The binder covered a largely nonpolar surface of its target, a DUF2141 domain-containing protein from Caulobacteraceae. Loops rich in proline and hydrophobic side chains formed most of this surface, and neighbouring strands added aromatic rings. All structures and outcomes described here came from computational prediction, and none was measured in an experiment.

Target sequence: MLFLAAALLLLTTQAAPADSSVVVTFETGARTGSVMVALYDSEAAYNGGPAVARLAVPADGPVVARFDHLPAGDYAVKAFHDVNGDGRMNANPFGIPIEPYAFSNNAVGNMGPARWAAARFPVSGQTAQTISIR

Starting nanobody: QVQLVESGGGLVQAGGSLRLSCAASGYTSSIAVMGWYRQAPGKERELVAGIFLVFDRTYYADSVKGRFTISRDNAKNTVYLQMNSLKPEDTAVYYCAARNLRSKRFAYWGQGTQVTVSS

A model of the two together, with the target as the first chain:
Amino acid sequence: MLFLAAALLLLTTQAAPADSSVVVTFETGARTGSVMVALYDSEAAYNGGPAVARLAVPADGPVVARFDHLPAGDYAVKAFHDVNGDGRMNANPFGIPIEPYAFSNNAVGNMGPARWAAARFPVSGQTAQTISIR
Amino acid sequence: QVQLVESGGGLVQAGGSLRLSCAASGYTSSIAVMGWYRQAPGKERELVAGIFLVFDRTYYADSVKGRFTISRDNAKNTVYLQMNSLKPEDTAVYYCAARNLRSKRFAYWGQGTQVTVSS
């Protein structure tokens, strides 16, 4: 009468199939650098936890991020366009253009990132997002 | 459309501390960057500190690094400047400023709050 019963319980709690996908198309202003994309699968993750997936997509071609093998559920995207591709912290935010950023549903924030409630979207099967990041 | 109100200035002895507050109201969803400028009598206005609100990236002028800290409270639409180890050279009117995502210039300014550091 063993941890095997606990292991079996863990298998039943994770039974949701991971058959869903998200394709995010970004409409950029600049065509240099990369769009840095983070996918979140919960409000807690979105508000300071780990992304479930991340991609960097070069901006010199079609800017499309694809996330496969996802359980059905609610997701949200945070993205920024690293236009210079250097990622340097020494940039002066007052004298240098702000790096474009965006959230799923083209949600906007209030003195901060868009809230989970505005950025979240349901994922079941193949789901698409088009995000303007200028 | 956006209003900025500073508070927390005053007279303090050298080596002392003050915390400035900047409360934003109006169309605050448009604000992407907030910062603090200062202007001493007879001098040009200078950037002191700034924060890019979406990613919590901060900037400090060399003259204040390690002494001043910019922070924010999103529940109150407020940005703070904690000023420690104050020097007489920090005496100035301190202005809160804000800019939106698409602007390259600060479009919104507070009325200023006086900070006076006595030796």
């Amino acid at each position: 009468m063993l941890f095997l019963a606990a292991a079996l319980l863990l298998l039943t709690t994770q039974a949701a199939p991971a058959d869903s996908s998200v394709v995010v198309t970004f409409e950029t202003g600049a065509r240099t650098g990369s769009v840095m994309v983070a996918l979140y699968d919960s409000e807690a993750a979105y508000n300071g936890g780990p992304a479930v997936a991340r991609l960097a997509v070069p901006a010199d071609g079609p800017v499309v991020a694809r996330f496969d093998h996802l359980p059905a559920g609610d997701y949200a995207v945070k993205a920024f366009h690293d236009v210079n591709g250097d990622g340097r912290m020494n940039a002066n935010p007052f004298g240098i253009p702000i790096e474009p950023y965006a959230f799923s549903n083209n949600a906007v924030g209030n003195m901060g990132p868009a809230r989970w409630a505005a950025a979240r979207f349901p994922v079941s099967g193949q789901t698409a997002q088009t995000i303007s990041i200028r | 459309q956006v209003q900025l109100v500073e508070s927390g200035g005053g007279l303090v002895q050298a080596g002392g501390s003050l915390r400035l507050s900047c409360a934003a109201s109006g169309y605050t969803s448009s604000i992407a960057v907030m910062g603090w400028y200062r202007q001493a009598p007879g001098k040009e206005r200078e950037l002191v500190a700034g924060i890019f609100l979406v990613f919590d990236r901060t900037y400090y002028a060399d003259s204040v690094k390690g002494r001043f800290t910019i922070s924010r409270d999103n529940a109150k639409n407020t940005v703070y400047l904690q000023m420690n180890s104050l020097k007489p050279e920090d005496t100035a009117v301190y202005y809160c400023a804000a800019r939106n995502l698409r602007s390259k210039r600060f479009a919104y300014w507070g009325q200023g709050t006086q900070v006076t550091v006595s030796s």

Residues are numbered sequentially along each chain, without an antibody numbering scheme. Each step altered the template, meaning the best binder so far, and was judged against it.

## Step 1: Position 54

The first change was Val54 to Ile in CDR2, where valine lay against the target's Tyr101, Phe103 and Pro113. This binder was predicted to bind more weakly than the template. It could not be placed reliably on the target, perhaps because the site had little room for an extra carbon.

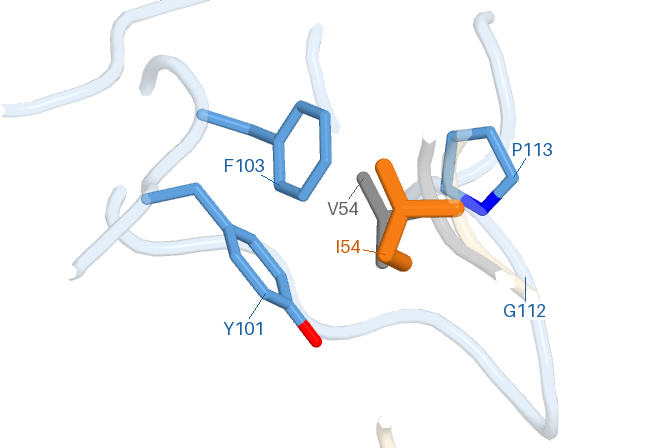
Val54 to Ile, with the old side chain gray, the new one orange, and the target's Tyr101, Phe103 and Pro113 blue. Throughout, dashed lines are the polar contacts of just the one model drawn; some don't hold up in repeat predictions, and the text doesn't count them.

## Step 2: Positions 29 and 57

Ser29 to Thr in CDR1 was paired with Arg57 to Phe in CDR2. The serine had a backbone hydrogen bond with the target's Asn110, and the arginine touched its Met89. Together the changes yielded a looser binder in the prediction. No dependable pose emerged, and neither change could be singled out.

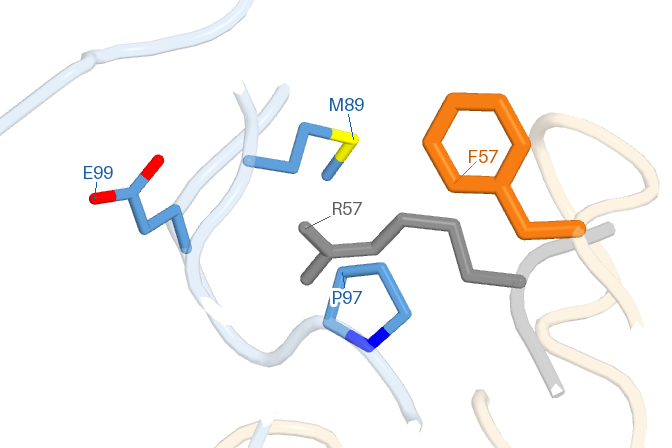
Arg57 to Phe, shown with the target's Met89, Pro97 and Glu99.

## Step 3: Position 32

Ala32 to Phe replaced a CDR1 residue that only grazed the target's Ile98 and Tyr101. The computed verdict was greatly reduced binding. The arrangement of the complex became uncertain, suggesting that the space around alanine could not hold a ring.

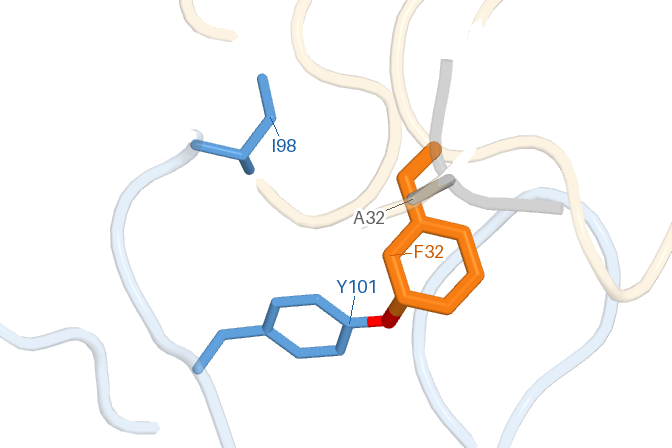
Ala32 to Phe, shown with the target's Ile98 and Tyr101.

## Step 4: Positions 59 and 101

Tyr59 to Pro in CDR2 came with Leu101 to Met in CDR3. The tyrosine had rested on the target's Asn92, Pro93 and Phe94, and the leucine on its Ile98 and Tyr101. Predicted affinity increased, and this variant became the template.

Pro59 touched only the target's Pro93, while Met101 reached its Pro100 and Tyr101. The binder's Arg57 gained the target's Ala91, although Ser29, Ile31 and Val33 each lost a contact. Flexible methionine may have fitted better, but the contacts did not clearly explain the gain or divide the credit.

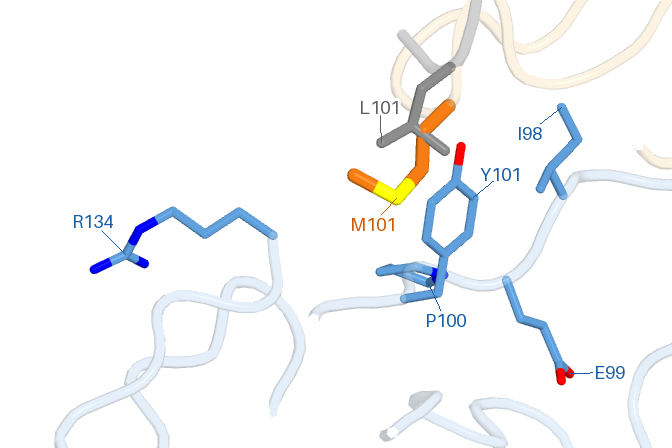
Leu101 to Met, shown with the target's Ile98, Pro100 and Tyr101.

## Step 5: Positions 29, 53, 54 and 57

This step combined Ser29 to Asp, Leu53 to Trp, Val54 to Gly and Arg57 to Lys. On the target, the serine had brushed Gly109 and Asn110, the leucine had met Met111, the valine Tyr101 and Pro113, and the arginine Ala91. Binding was expected to fall far below the template's. No credible pose was found. Adding bulk at 53 while stripping the side chain from 54 may have spoiled the fit of CDR2, though the cause was not isolated.

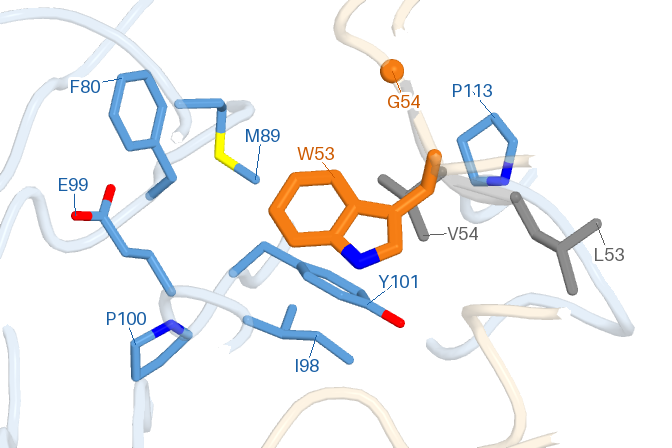
Leu53 to Trp and Val54 to Gly, laid onto the earlier pose, with the target's Phe80, Tyr101 and Pro113.

## Step 6: Position 99

Arg99 to Tyr altered a CDR3 residue that hydrogen-bonded to the backbone of the target's Ile96 and lay against its Ile98. This binder was modelled as binding more weakly. Tyrosine kept the Ile98 contact but not the hydrogen bond, and the binder's Arg57 left the target's Ala91. New contacts from the binder's Ser29, Met34 and Pro59 apparently did not compensate.

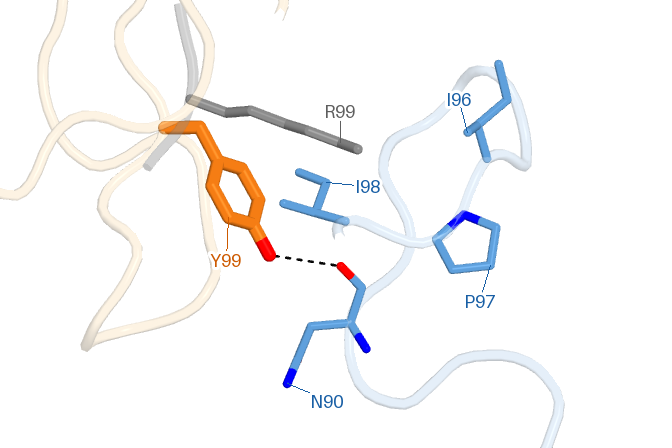
Arg99 to Tyr, shown with the target's Ile96, Pro97 and Ile98.

## Step 7: Position 32

Ala32 to Ile was tried next, the alanine now sitting against the target's Tyr101. It yielded a much looser predicted binder. As with phenylalanine, the pose was unreliable, which suggested that this position needed a small side chain.

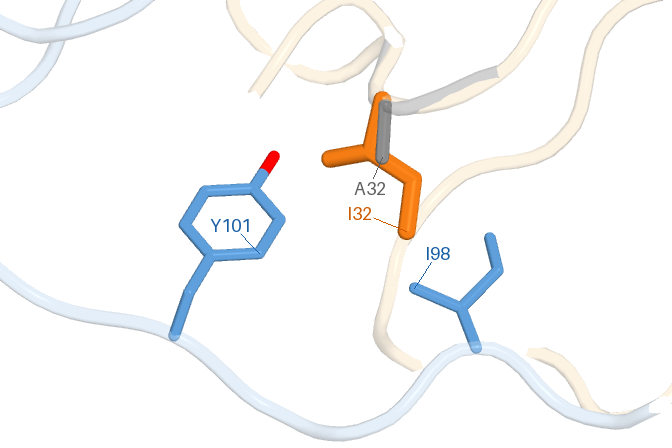
Ala32 to Ile, laid onto the earlier pose, with the target's Ile98 and Tyr101.

## Step 8: Position 57

Arg57 to Trp replaced a side chain that touched the target's Ala91. The computed verdict was reduced binding. Tryptophan spread across the target's Met89, Asn90 and Ala91, so contacts alone did not explain the loss. A flexible, charged residue may have suited this partly polar loop better.

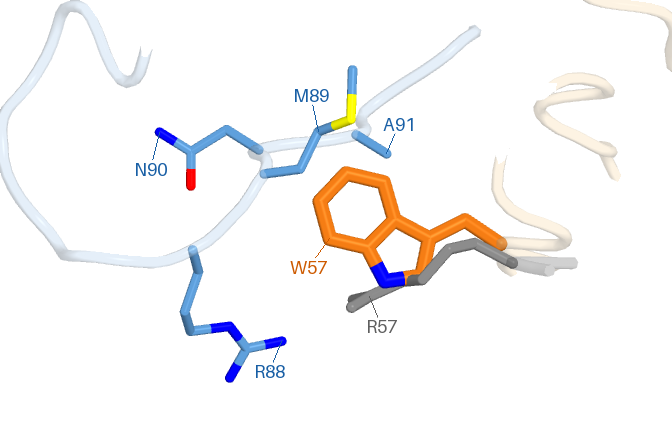
Arg57 to Trp, shown with the target's Met89, Asn90 and Ala91.

## Step 9: Position 54

Val54 to Asp put a charge where valine had met the target's Tyr101 and Pro113. The variant's predicted affinity decreased. The binder adopted a different pose, in which aspartate formed a salt bridge with the target's Lys78 and hydrogen bonds with its Tyr40 and Arg54. The original nonpolar site probably could not accommodate a carboxylate.

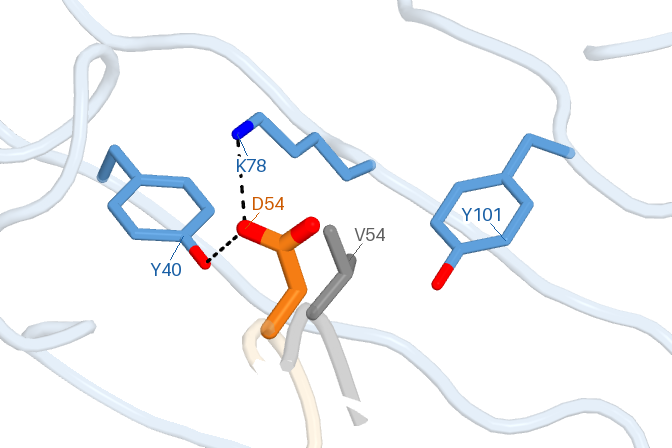
Val54 to Asp, with the old binder laid onto the new pose, beside the target's Tyr40, Lys78 and Tyr101.

## Step 10: Positions 35, 59, 99 and 104

Gly35 to Asn, Pro59 to Glu, Arg99 to Tyr and Lys104 to Arg were made together. The glycine in CDR1 and the lysine in CDR3 had no stable partners. The proline touched the target's Pro93, and the arginine engaged its Ile96 and Ile98. Binding was expected to increase, and all four changes were carried forward.

Asn35 hydrogen-bonded to the backbone of the target's Pro93 and touched its Phe94, while Glu59 lay along Asn92 to Phe94 of the same loop. Tyr99 covered the target's Ile96 and Ile98, bonding to the latter's backbone, and Arg104 reached its Pro97. This broader hold on one loop plausibly explained the gain. Since Tyr99 alone had been unfavorable, its companions either outweighed it or altered its fit.

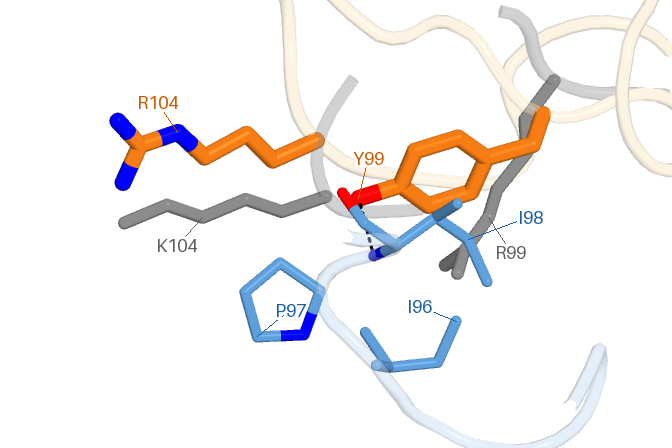
Arg99 to Tyr and Lys104 to Arg, shown with the target's Ile96, Pro97 and Ile98.

## Step 11: Position 52

Phe52 to Asn removed a CDR2 ring that touched the target's Ala91, Pro93, Ile98 and Tyr101. This binder was predicted to bind more strongly and became the template. Asparagine touched only Ala91 but hydrogen-bonded to its backbone, and the binder's Arg57 gained the target's Asn92. Satisfying a backbone polar group seemed to be worth more than the ring's wider packing.

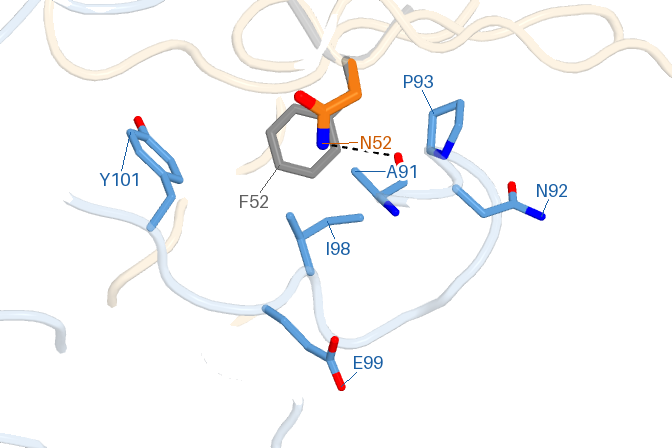
Phe52 to Asn, shown with the target's Ala91, Pro93, Ile98 and Tyr101.

## Step 12: Positions 55 and 101

Phe55 to Lys in CDR2 accompanied Met101 to Gln. The phenylalanine had lain on the target's Met89, Ala91 and Tyr101, and the methionine on its Ile98. The pair yielded a far looser binder in the model. Lys55 formed a salt bridge with the target's Glu99, and Gln101 hydrogen-bonded to its Tyr101, but the binder's Asn35 and Asn52 lost their bonds to the target backbone. The new polar pairings probably could not replace those bonds and the nonpolar packing.

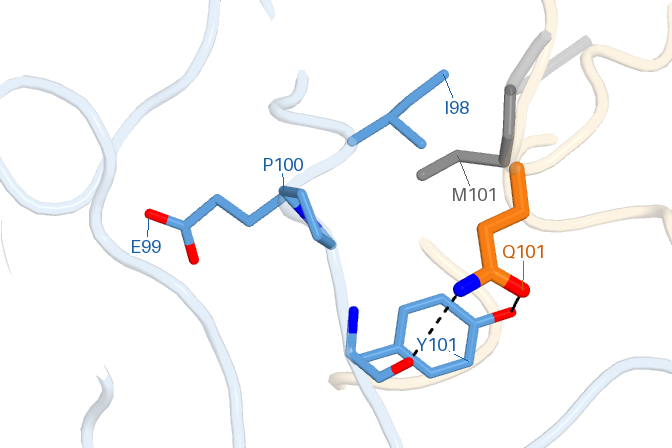
Met101 to Gln, shown with the target's Ile98, Glu99 and Tyr101.

## Step 13: Position 28

Thr28 to Asn changed a CDR1 residue that hydrogen-bonded to the target's Asn110 and packed against its Met111. The computed verdict was sharply reduced binding. Asn28 scarcely reached the target's Asn110, the binder's Asn77 lost its own bond to that residue, and Arg57 lost its contacts. Threonine's compact pairing of hydroxyl and methyl groups probably suited the adjacent polar and nonpolar partners.

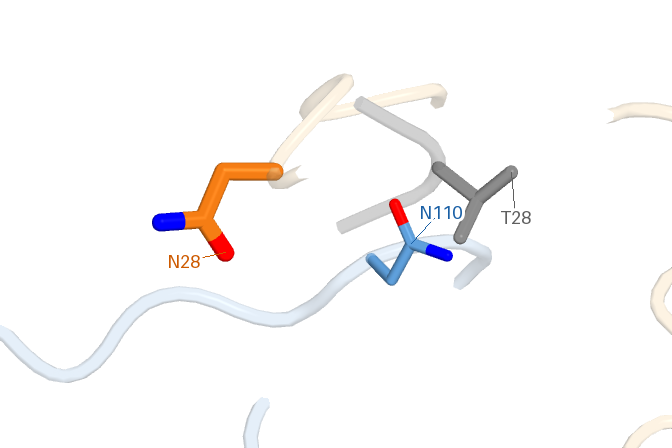
Thr28 to Asn, with the old binder laid onto the new pose, beside the target's Asn110.

## Step 14: Positions 29, 35, 54 and 106

The changes were Ser29 to Lys, Asn35 to Asp, Val54 to Leu and, in CDR3, Phe106 to Pro. On the target, the serine had skimmed Gly109 and Asn110, the asparagine had held Pro93 and Phe94, the valine had met Tyr101, Phe103 and Pro113, and the phenylalanine Ile96. Predicted affinity decreased greatly.

The pose shifted. Lys29 met the target's Val108, Asp35 bonded to its Asn92, Leu54 missed its Phe103, and Pro106 had no stable partner. The binder's Asn35 and Asn52 bonds to the target backbone were both gone, a likely contributor that could not be traced to one change.

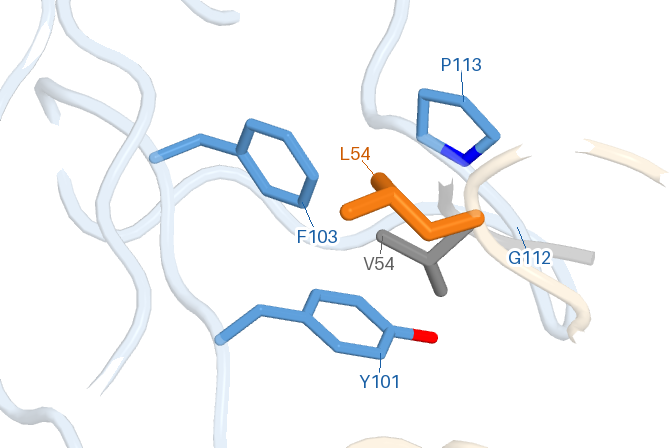
Val54 to Leu, shown with the target's Tyr101, Phe103 and Pro113.

## Step 15: Positions 29, 50, 53 and 58

Ser29 to Asn was combined with Gly50 to Met, Leu53 to His and Thr58 to Leu in CDR2. The leucine had packed against the target's Met111. The serine only grazed the target's Gly109 and Asn110, the glycine its Pro93 and Phe94, and the threonine its Pro93. Binding was expected to decrease steeply.

In a different pose, Asn29 hydrogen-bonded to the target's Arg115, Met50 made only glancing contact, and His53 and Leu58 made none that lasted. Crowding at 50 or lost packing at 53 may have displaced the binder.

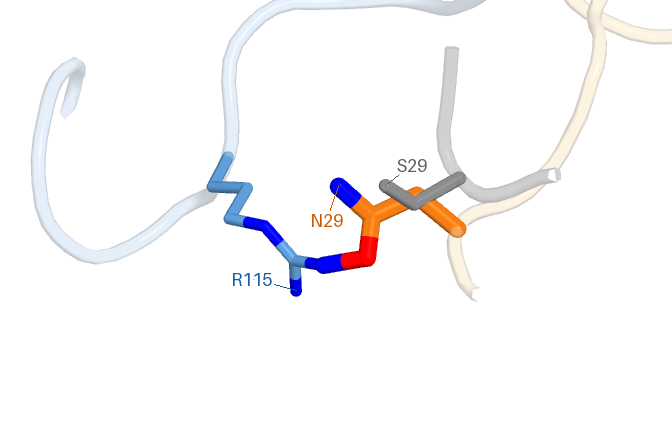
Ser29 to Asn, with the old binder laid onto the new pose, beside the target's Arg115.

## The final design and the target's preferences

The best design came from step 11. It had a confidently modelled interface and was predicted to bind far better than the starting nanobody, from which it differed by Asn35, Asn52, Glu59, Tyr99, Met101 and Arg104.

Final sequence: QVQLVESGGGLVQAGGSLRLSCAASGYTSSIAVMNWYRQAPGKERELVAGINLVFDRTEYADSVKGRFTISRDNAKNTVYLQMNSLKPEDTAVYYCAAYNMRSRRFAYWGQGTQVTVSS

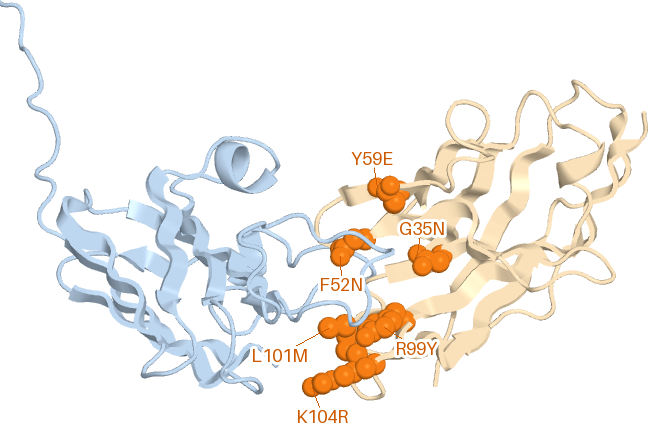
The final complex, with the target pale blue, the binder pale orange, and side chains that differ from the start as orange spheres.

The predictions favored a binder that held the target's loop from Ala91 to Ile98 through both backbone hydrogen bonds and packing. Asparagines at binder positions 35 and 52 supplied such bonds, as did Tyr99, which succeeded only alongside other changes. The binder's Arg57, Glu59, Met101, Arg104 and Phe106 lined the same loop.

The target's aromatic patch around Tyr101 favored small, closely fitting nonpolar residues, alanine at binder position 32 and valine at 54, with Phe55 beside them. At the target's Asn110 and Met111, the predictions favored threonine at binder position 28, supported by nonpolar Ala24, Ile31 and Leu53 and by hydrogen bonds from framework Arg72 and Asn77.

The predictions argued against bulk at binder position 32, a larger or charged residue at 54, an aromatic ring at 57 and asparagine at 28. They also disfavored trading nonpolar packing for charged pairings, since neither variant that gained a salt bridge improved on its template.